# Design review of a nanobody against an ABC transporter ATP-binding protein

The target was an ABC transporter ATP-binding protein, possibly a single domain of it. The site combined a proline-containing loop and its neighboring loops with an adjacent helical surface.

Target sequence: MTNPPDRPAPAALCVRGLGIRYPRPGRPELRIVDDLDFEVVGGRMHCLAGRSGSGKTSILKAAAGLVRPNAGVVAWSGTAVTQLGDDAVTALRRRHVGYLDQGGVLLSGLTALENVLLPAVPDGETRARGRAARDLLRRLGVGERMRSRPEELSGGERQRVALARALLFDPPLLVVDEPTASLDRENADTVIALLRGLADAGTAVLVSAHDPNLIDAADSRTVMA

Starting nanobody sequence: QVQLQESGGGLVQPGGSLRLSCAASGDTSGIRVTGWYRQAPGHQRELVAVKFQSGFANYTESVKGRFTISRDNARKMVYLQMNSLKPEDTAVYYCNARELEGSGGYVSVVMYWGQGTQVTVSS

Predicted complex (target, then binder):
């Protein structure tokens, strides 16, 4: 046997010593978190639980490589993305992380289908990914809306289009910001079941929530003060 | 209508290796994620490894560094190379495929399963 010695396969997301702080002109700095540790492995869902304004979104964006933390390390499958340059993080993020912001933000001026295909643009894969994008929209129940623009979509439809975008490259890590906010109980439970199912099928899911049902569906939690 | 068939299980000594294979047939056009799960006697079925179309894989903690999942899309095959096997790896191993299914405003994750192949690591 000439294989390398046993080395642990790294978690889809590993966060160590995370510090996030924002300066405020004329006021004490806003301290979101100091020395935060957690990880999310495939097949599991981890929840940042807490009230609005507790800093969950800042932590999610750092985990997704969208902002740099003030301290600590964020790693995706063993690659410390906090030690990479911005272009390298952006390139890796497009295939490693699906991000769904609160409210399912889409680029105005682009159709639903064009929004889903955005992650494929930098690598010139829009033509190759067209069938996959359309199939995702159909499977997410918004196939009839693929030529619509964001202002023509309901909030729920925008969220489903944004989810299709997040899933286009079939990423190992899905980061989701308050996916049940502003939904009635039935629709919220449907989203929770979908996230649970993605986790059960091997995706690593990081979610923020104050919805008790979503918090209870997670395998592990970080409780924000 | 996806059908999955596992092969390659058997009896092996601790420290040994096995390679499991999974053949997919039927309508595989919507299948983007494939994986391996296992179930030991008296335990729930647990994730072992999953391969994403992005090229990345996720592994459960207990097999990290010892097991490798791979795909051959042309042959519609998924493999699990298992090295440095331990008695606690003894289980029925199931091939799995994942698909999203939308109906009536609901979307769910549908998983297809093979019939399983036994792996026994015996001291």
């Amino acid at each position: 046997m000439t294989n390398p010695p046993d080395r642990p396969a790294p978690a889809a997301l590993c966060v160590r010593g995370l510090g996030i702080r924002y300066p405020r002109p004329g006021r004490p700095e806003l301290r979101i978190v100091d020395d935060l540790d957690f990880e999310v492995v495939g097949g599991r869902m981890h929840c940042l639980a807490g009230r609005s304004g507790s800093g969950k979104t800042s932590i999610l964006k750092a985990a997704a490589g969208l902002v740099r933390p003030n301290a600590g390390v964020v790693a995706w499958s063993g690659t410390a993305v906090t030690q990479l340059g911005d272009d390298a993080v952006t390139a890796l993020r497009r295939r490693h992380v699906g991000y769904l912001d609160q409210g399912g933000v889409l680029l105005s001026g682009l159709t639903a289908l064009e929004n889903v295909l955005l992650p494929a643009v930098p690598d010139g894969e829009t033509r190759a990914r067209g069938r996959a994008a359309r199939d995702l929209l159909r499977r997410l129940g918004v196939g009839e809306r693929m030529r619509s623009r964001p202002e023509e979509l309901s909030g729920g439809e925008r969220q489903r289009v944004a989810l299709a975008r997040a899933l286009l490259f079939d990423p190992p890590l899905l980061v989701v910001d308050e996916p049940t906010a502003s939904l009635d109980r039935e629709n919220a439970d449907t989203v929770i079941a979908l996230l649970r199912g993605l986790a059960d099928a091997g995706t690593a899911v990081l979610v923020s929530a104050h919805d008790p049902n979503l918090i209870d569906a997670a395998d592990s939690r970080t409780v924000m003060a | 209508q996806v059908q999955l068939q596992e092969s390659g299980g058997g009896l092996v000594q601790p420290g040994g290796s096995l390679r499991l294979s999974c053949a997919a047939s039927g309508d595989t056009s919507g299948i983007r994620v494939t994986g391996w799960y296992r179930q030991a006697p008296g335990h729930q079925r647990e994730l072992v490894a999953v391969k994403f179309q992005s090229g990345f894989a996720n592994y459960t903690e207990s097999v990290k560094g010892r097991f490798t999942i791979s795909r051959d899309n042309a042959r519609k095959m998924v493999y699990l190379q298992m090295n440095s096997l331990k008695p606690e790896d003894t289980a029925v191993y199931y091939c799995n495929a994942r698909e999203l299914e939308g109906s009536g405003g609901y979307v769910s994750v549908v998983m297809y399963w093979g019939q399983g192949t036994q792996v026994t690591v015996s001291s």

Every structure and binding effect described here was predicted by computation, and none was measured. Numbering is sequential along each chain and follows no antibody scheme. Each variant was compared with the parent sequence, meaning the best design up to that point.

## 1. N58Q+G102N

N58Q+G102N was predicted to be severely damaging. In the parent sequence, Asn58 of CDR2 lay against target Gly42 and hydrogen-bonded to the backbone of target Pro172 and Gly202, while Gly102 of CDR3 shared a backbone hydrogen bond with target Arg139. The variant had no reliable binding arrangement. A longer amide may have fitted poorly at position 58, but neither edit was isolated, and both were dropped.

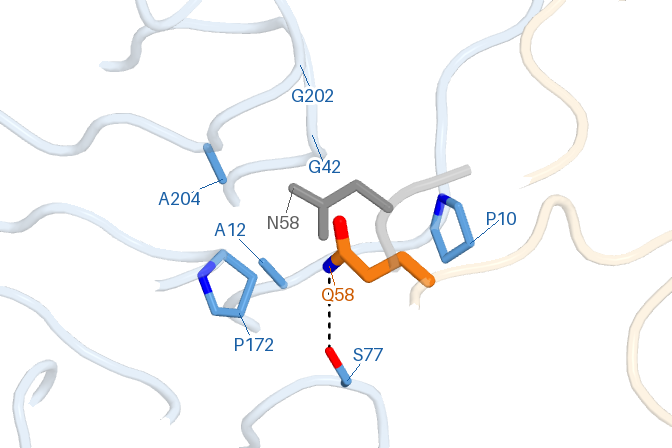
N58Q near target Gly42, Pro172 and Gly202, with the old side chain gray, the new one orange and target residues blue. Throughout, dashed lines are the polar contacts of just the one model drawn; the description keeps to bonds found in a majority of the models.

## 2. R98I

Predicted binding was sharply reduced by R98I, which was discarded. Arg98 in CDR3 had formed a salt bridge with target Asp170, touched target Ala201, and hydrogen-bonded to the target's Thr203 and Leu198 backbone. Isoleucine offered neither charge nor side-chain hydrogen bonds, which probably explained why the variant could not be placed with confidence.

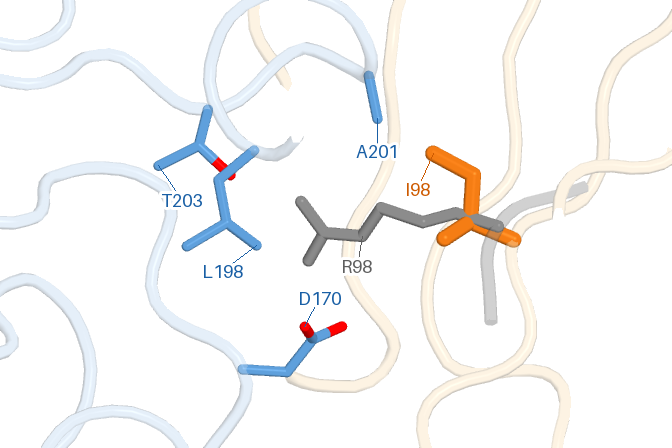
R98I, overlaid on the parent's pose, near target Asp170, Leu198 and Thr203.

## 3. R32T+G102A

R32T+G102A was computed to be favorable and became the parent sequence. In CDR1, a hydrogen bond from Arg32 to the backbone of target Leu168 gave way to one from Thr32 to target Asp170, against which it also packed. Binder Ala102 kept the backbone bond to target Arg139, and binder Val107 gained contact with target Arg160. Either edit could have supplied the benefit.

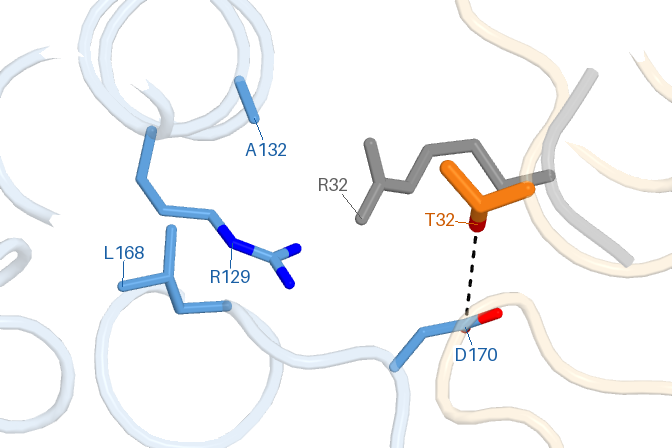
R32T near target Leu168 and Asp170.

## 4. Q53S

The Q53S variant was expected to be a stronger binder and was carried forward. Gln53 in CDR2 had rested against target Asp170 and bonded to it through the binder backbone. Serine preserved both contacts and added a side-chain hydrogen bond, suggesting that a short hydroxyl suited this carboxylate. Packing was lost between binder Thr32 and target Asp170, and between binder Val107 and target Arg160.

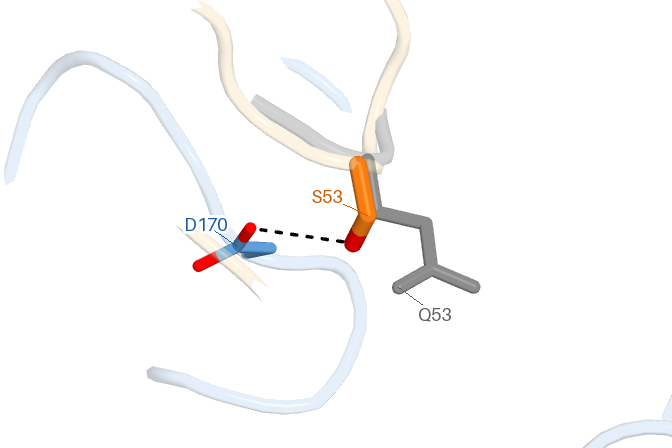
Q53S beside target Asp170.

## 5. R98E

R98E was predicted to be highly deleterious and was rejected. Binder Arg98 had paired with target Asp170 while contacting target Ala201 and Thr203, whereas glutamate yielded no dependable model of the complex. Charge repulsion may have contributed, although the earlier isoleucine result suggested that losing arginine was costly enough.

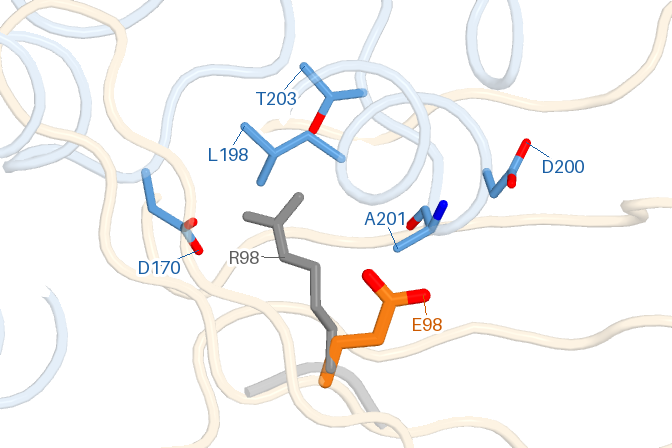
R98E, superimposed on the parent's pose, near target Asp170, Asp200 and Thr203.

## 6. F52Q

F52Q was computed to be strongly unfavorable, so the parent sequence stayed. The ring of Phe52 in CDR2 had nestled against target Asp170, Pro171, Pro172 and Thr203. With glutamine, the binding geometry became uncertain. Prolines make good partners for aromatic rings, and a flexible polar side chain probably could not replace that flat surface.

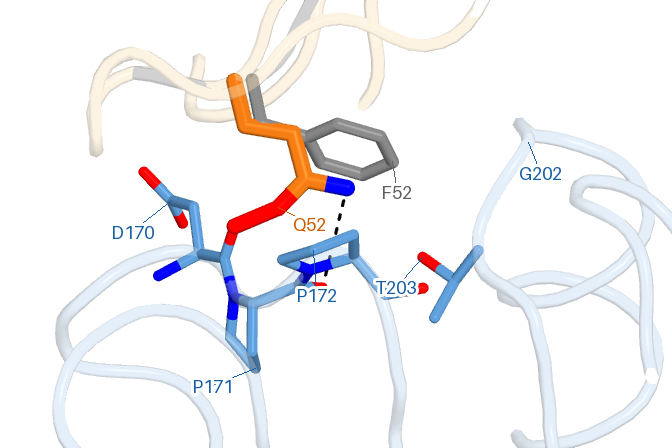
F52Q near target Asp170, Pro171, Pro172 and Thr203.

## 7. N58D+E101Y

With N58D+E101Y, predicted binding was greatly reduced, and neither edit was kept. Binder Asn58 had bonded to the target backbone at Pro172 and Gly202, while Glu101 in CDR3 only grazed target Arg139. No convincing complex emerged. Aspartate lacks asparagine's hydrogen-bond donor, making position 58 the likelier cause, but the new tyrosine could not be excluded.

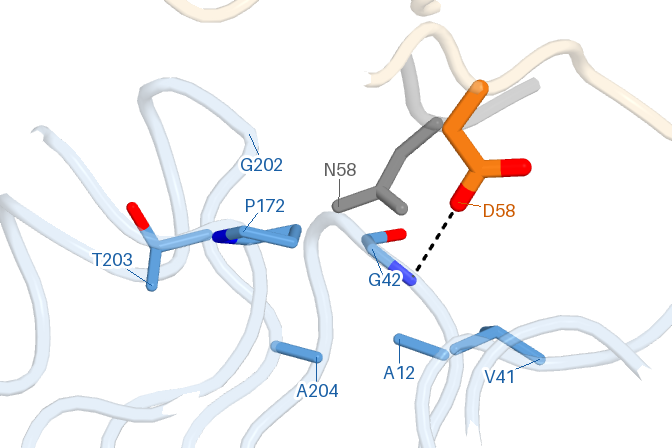
N58D near target Gly42, Pro172 and Gly202.

## 8. T32K

T32K was predicted to be neutral and was not adopted. Binder Thr32 had hydrogen-bonded to target Asp170, which lysine scarcely reached despite its opposite charge. Elsewhere, binder Met111 gained contact with target Asp200. The threonine bond therefore appeared dispensable, or its loss was offset.

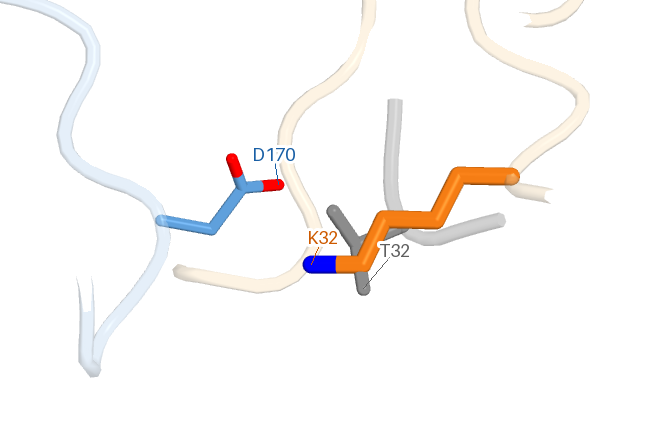
T32K beside target Asp170.

## 9. R98M+Y106D

The R98M+Y106D variant was expected to be a much weaker binder and was set aside. It removed both the salt bridge to target Asp170 and the CDR3 residue Tyr106, which had hydrogen-bonded to target Glu186 and leaned on target Glu186 and Thr190. Its placement was too uncertain to assign new contacts. The result matched earlier losses of arginine, leaving the effect of Y106D unknown.

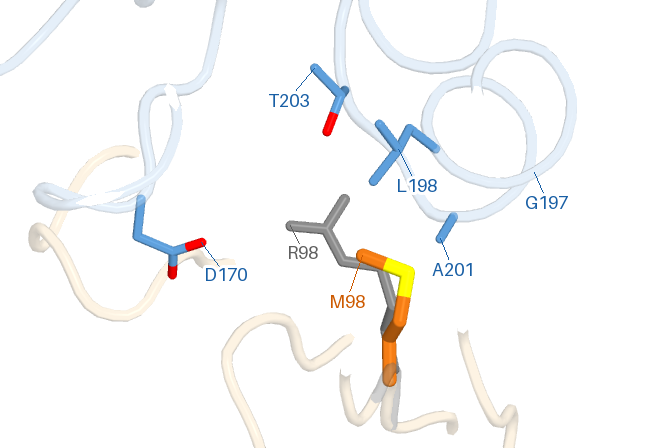
R98M, overlaid on the parent's pose, near target Asp170, Ala201 and Thr203.

## 10. F56Y+R98G

F56Y+R98G was predicted to be very damaging and went no further. Phe56 in CDR2 had sat among target Leu92, Arg95, His96 and Pro172. Tyrosine added a hydroxyl to that ring, while glycine removed the binder's Arg98 side chain, and no trustworthy pose resulted. Arginine loss could have sufficed, so the variant said little about tyrosine.

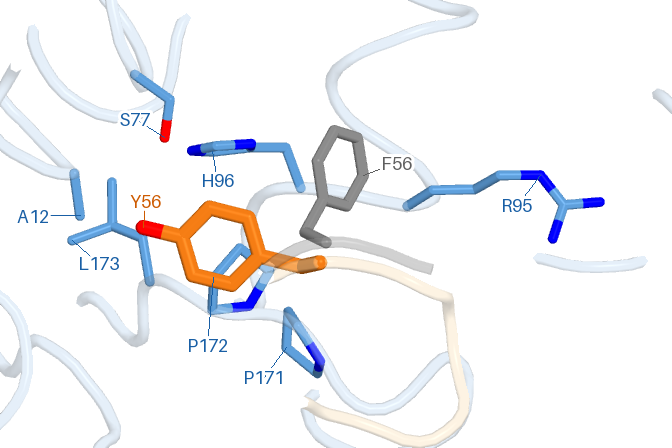
F56Y, superimposed on the parent's pose, near target Arg95, His96 and Pro172.

## 11. Y106I+V107P

Y106I+V107P was predicted to be advantageous, and both CDR3 edits entered the parent sequence. Binder Ile106 gave up tyrosine's bond to target Glu186 and only brushed target Thr190. Binder Pro107 kept valine's contacts with target Leu140 and Leu194 and also reached target Arg160 and Thr190. The backbone bond from binder Ala102 to target Arg139 disappeared. Broader packing and a stiffer loop may have outweighed these losses, though proline was never tested alone.

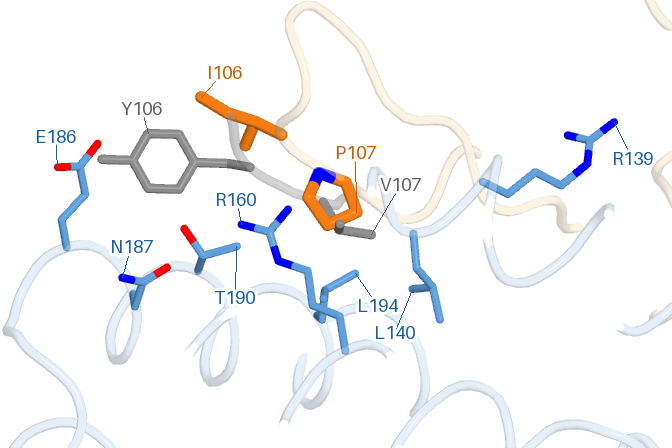
Y106I+V107P near target Leu140, Arg160, Glu186, Thr190 and Leu194.

## 12. G30A+L100P

G30A+L100P was computed to be highly unfavorable and was discarded. Position 30 in CDR1 went from a glancing contact with target Arg139 to no stable contact. In CDR3, Pro100 retained the backbone bond to target Arg139 but lost leucine's packing against target Arg139 and Leu140. Hydrogen bonds also vanished from binder Thr32 and Ser54 to target Asp170, and from binder Gly105 to target Arg160, although binder Lys64 gained contact with target Ala9. Such scattered changes suggested a shifted interface, which either edit might have caused.

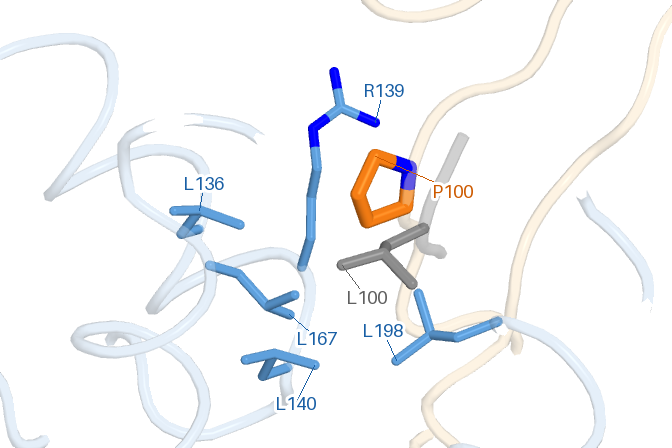
L100P near target Leu136, Arg139 and Leu140.

## 13. R98G+V109I

Predicted binding was reduced by R98G+V109I, and the parent sequence was retained. Binder Gly98 held none of arginine's contacts, while Ile109 in CDR3 added target Leu194 to valine's partners, Gly197 and Leu198. Binder Ala102 regained its bond to target Arg139. At target Asp170, binder Ser54 gained packing and Thr32 lost its bond. The penalty was smaller than for earlier arginine replacements, perhaps because binder Pro107 or Ile109 provided support.

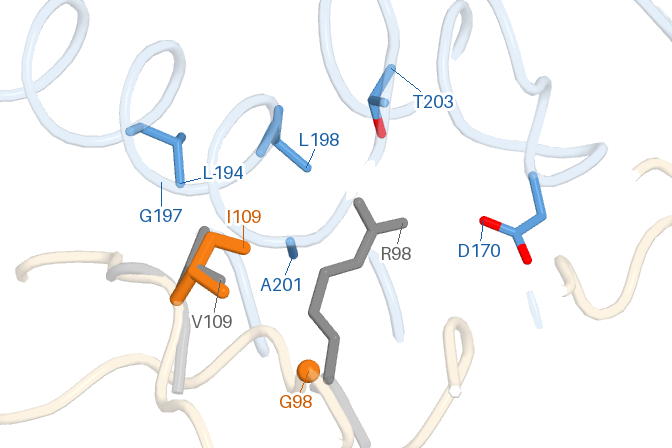
R98G+V109I near target Asp170, Leu194, Gly197 and Leu198.

## 14. I106V

I106V left predicted binding essentially unchanged and was not carried forward. Both binder side chains made only marginal contact with target Thr190, so removing one carbon probably cost little.

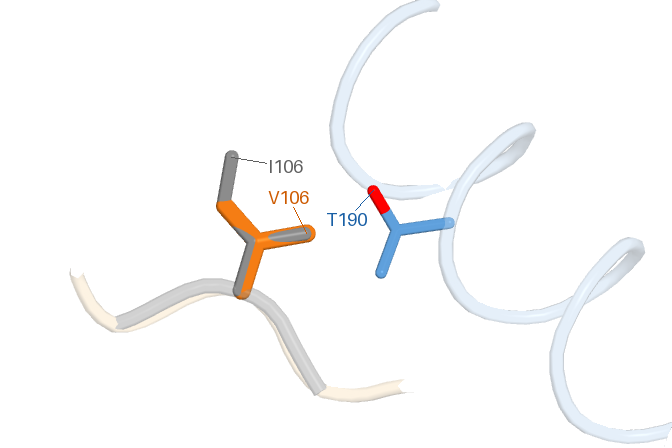
I106V beside target Thr190.

## The final design and what the predictions favored

The best design carried R32T+Q53S+G102A+Y106I+V107P. It had a confidently modelled interface and was expected to be a much stronger binder than the starting nanobody.

Final sequence: QVQLQESGGGLVQPGGSLRLSCAASGDTSGITVTGWYRQAPGHQRELVAVKFSSGFANYTESVKGRFTISRDNARKMVYLQMNSLKPEDTAVYYCNARELEASGGIPSVVMYWGQGTQVTVSS

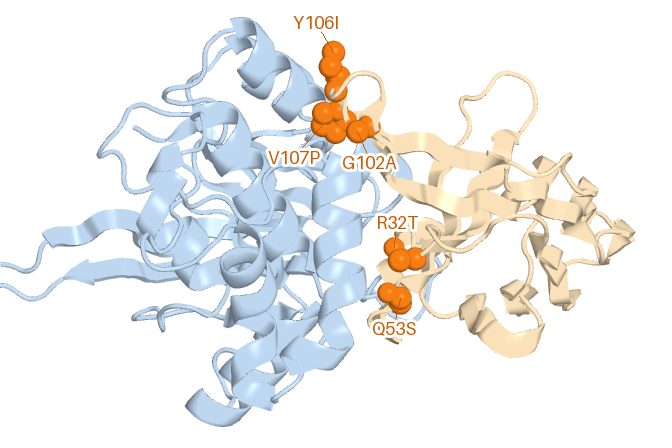
The final complex, with the target pale blue, the binder pale orange and side chains differing from the start as orange spheres.

Around target Asp170, the predictions favored arginine at binder position 98 and a small hydroxyl at 53. Against the adjoining prolines, they favored an aromatic ring at binder position 52 and, on evidence from paired edits only, asparagine at 58. Binder Phe56 also packed there but was never varied alone.

On the helical surface, the favored design presented nonpolar Leu100, Pro107 and Val109, though their individual contributions were unresolved. Binder position 32 accepted threonine or lysine, and 106 accepted isoleucine or valine. The predictions argued against replacing binder Arg98 or putting glutamine at 52, and for caution with glutamine or aspartate at 58 and proline at 100.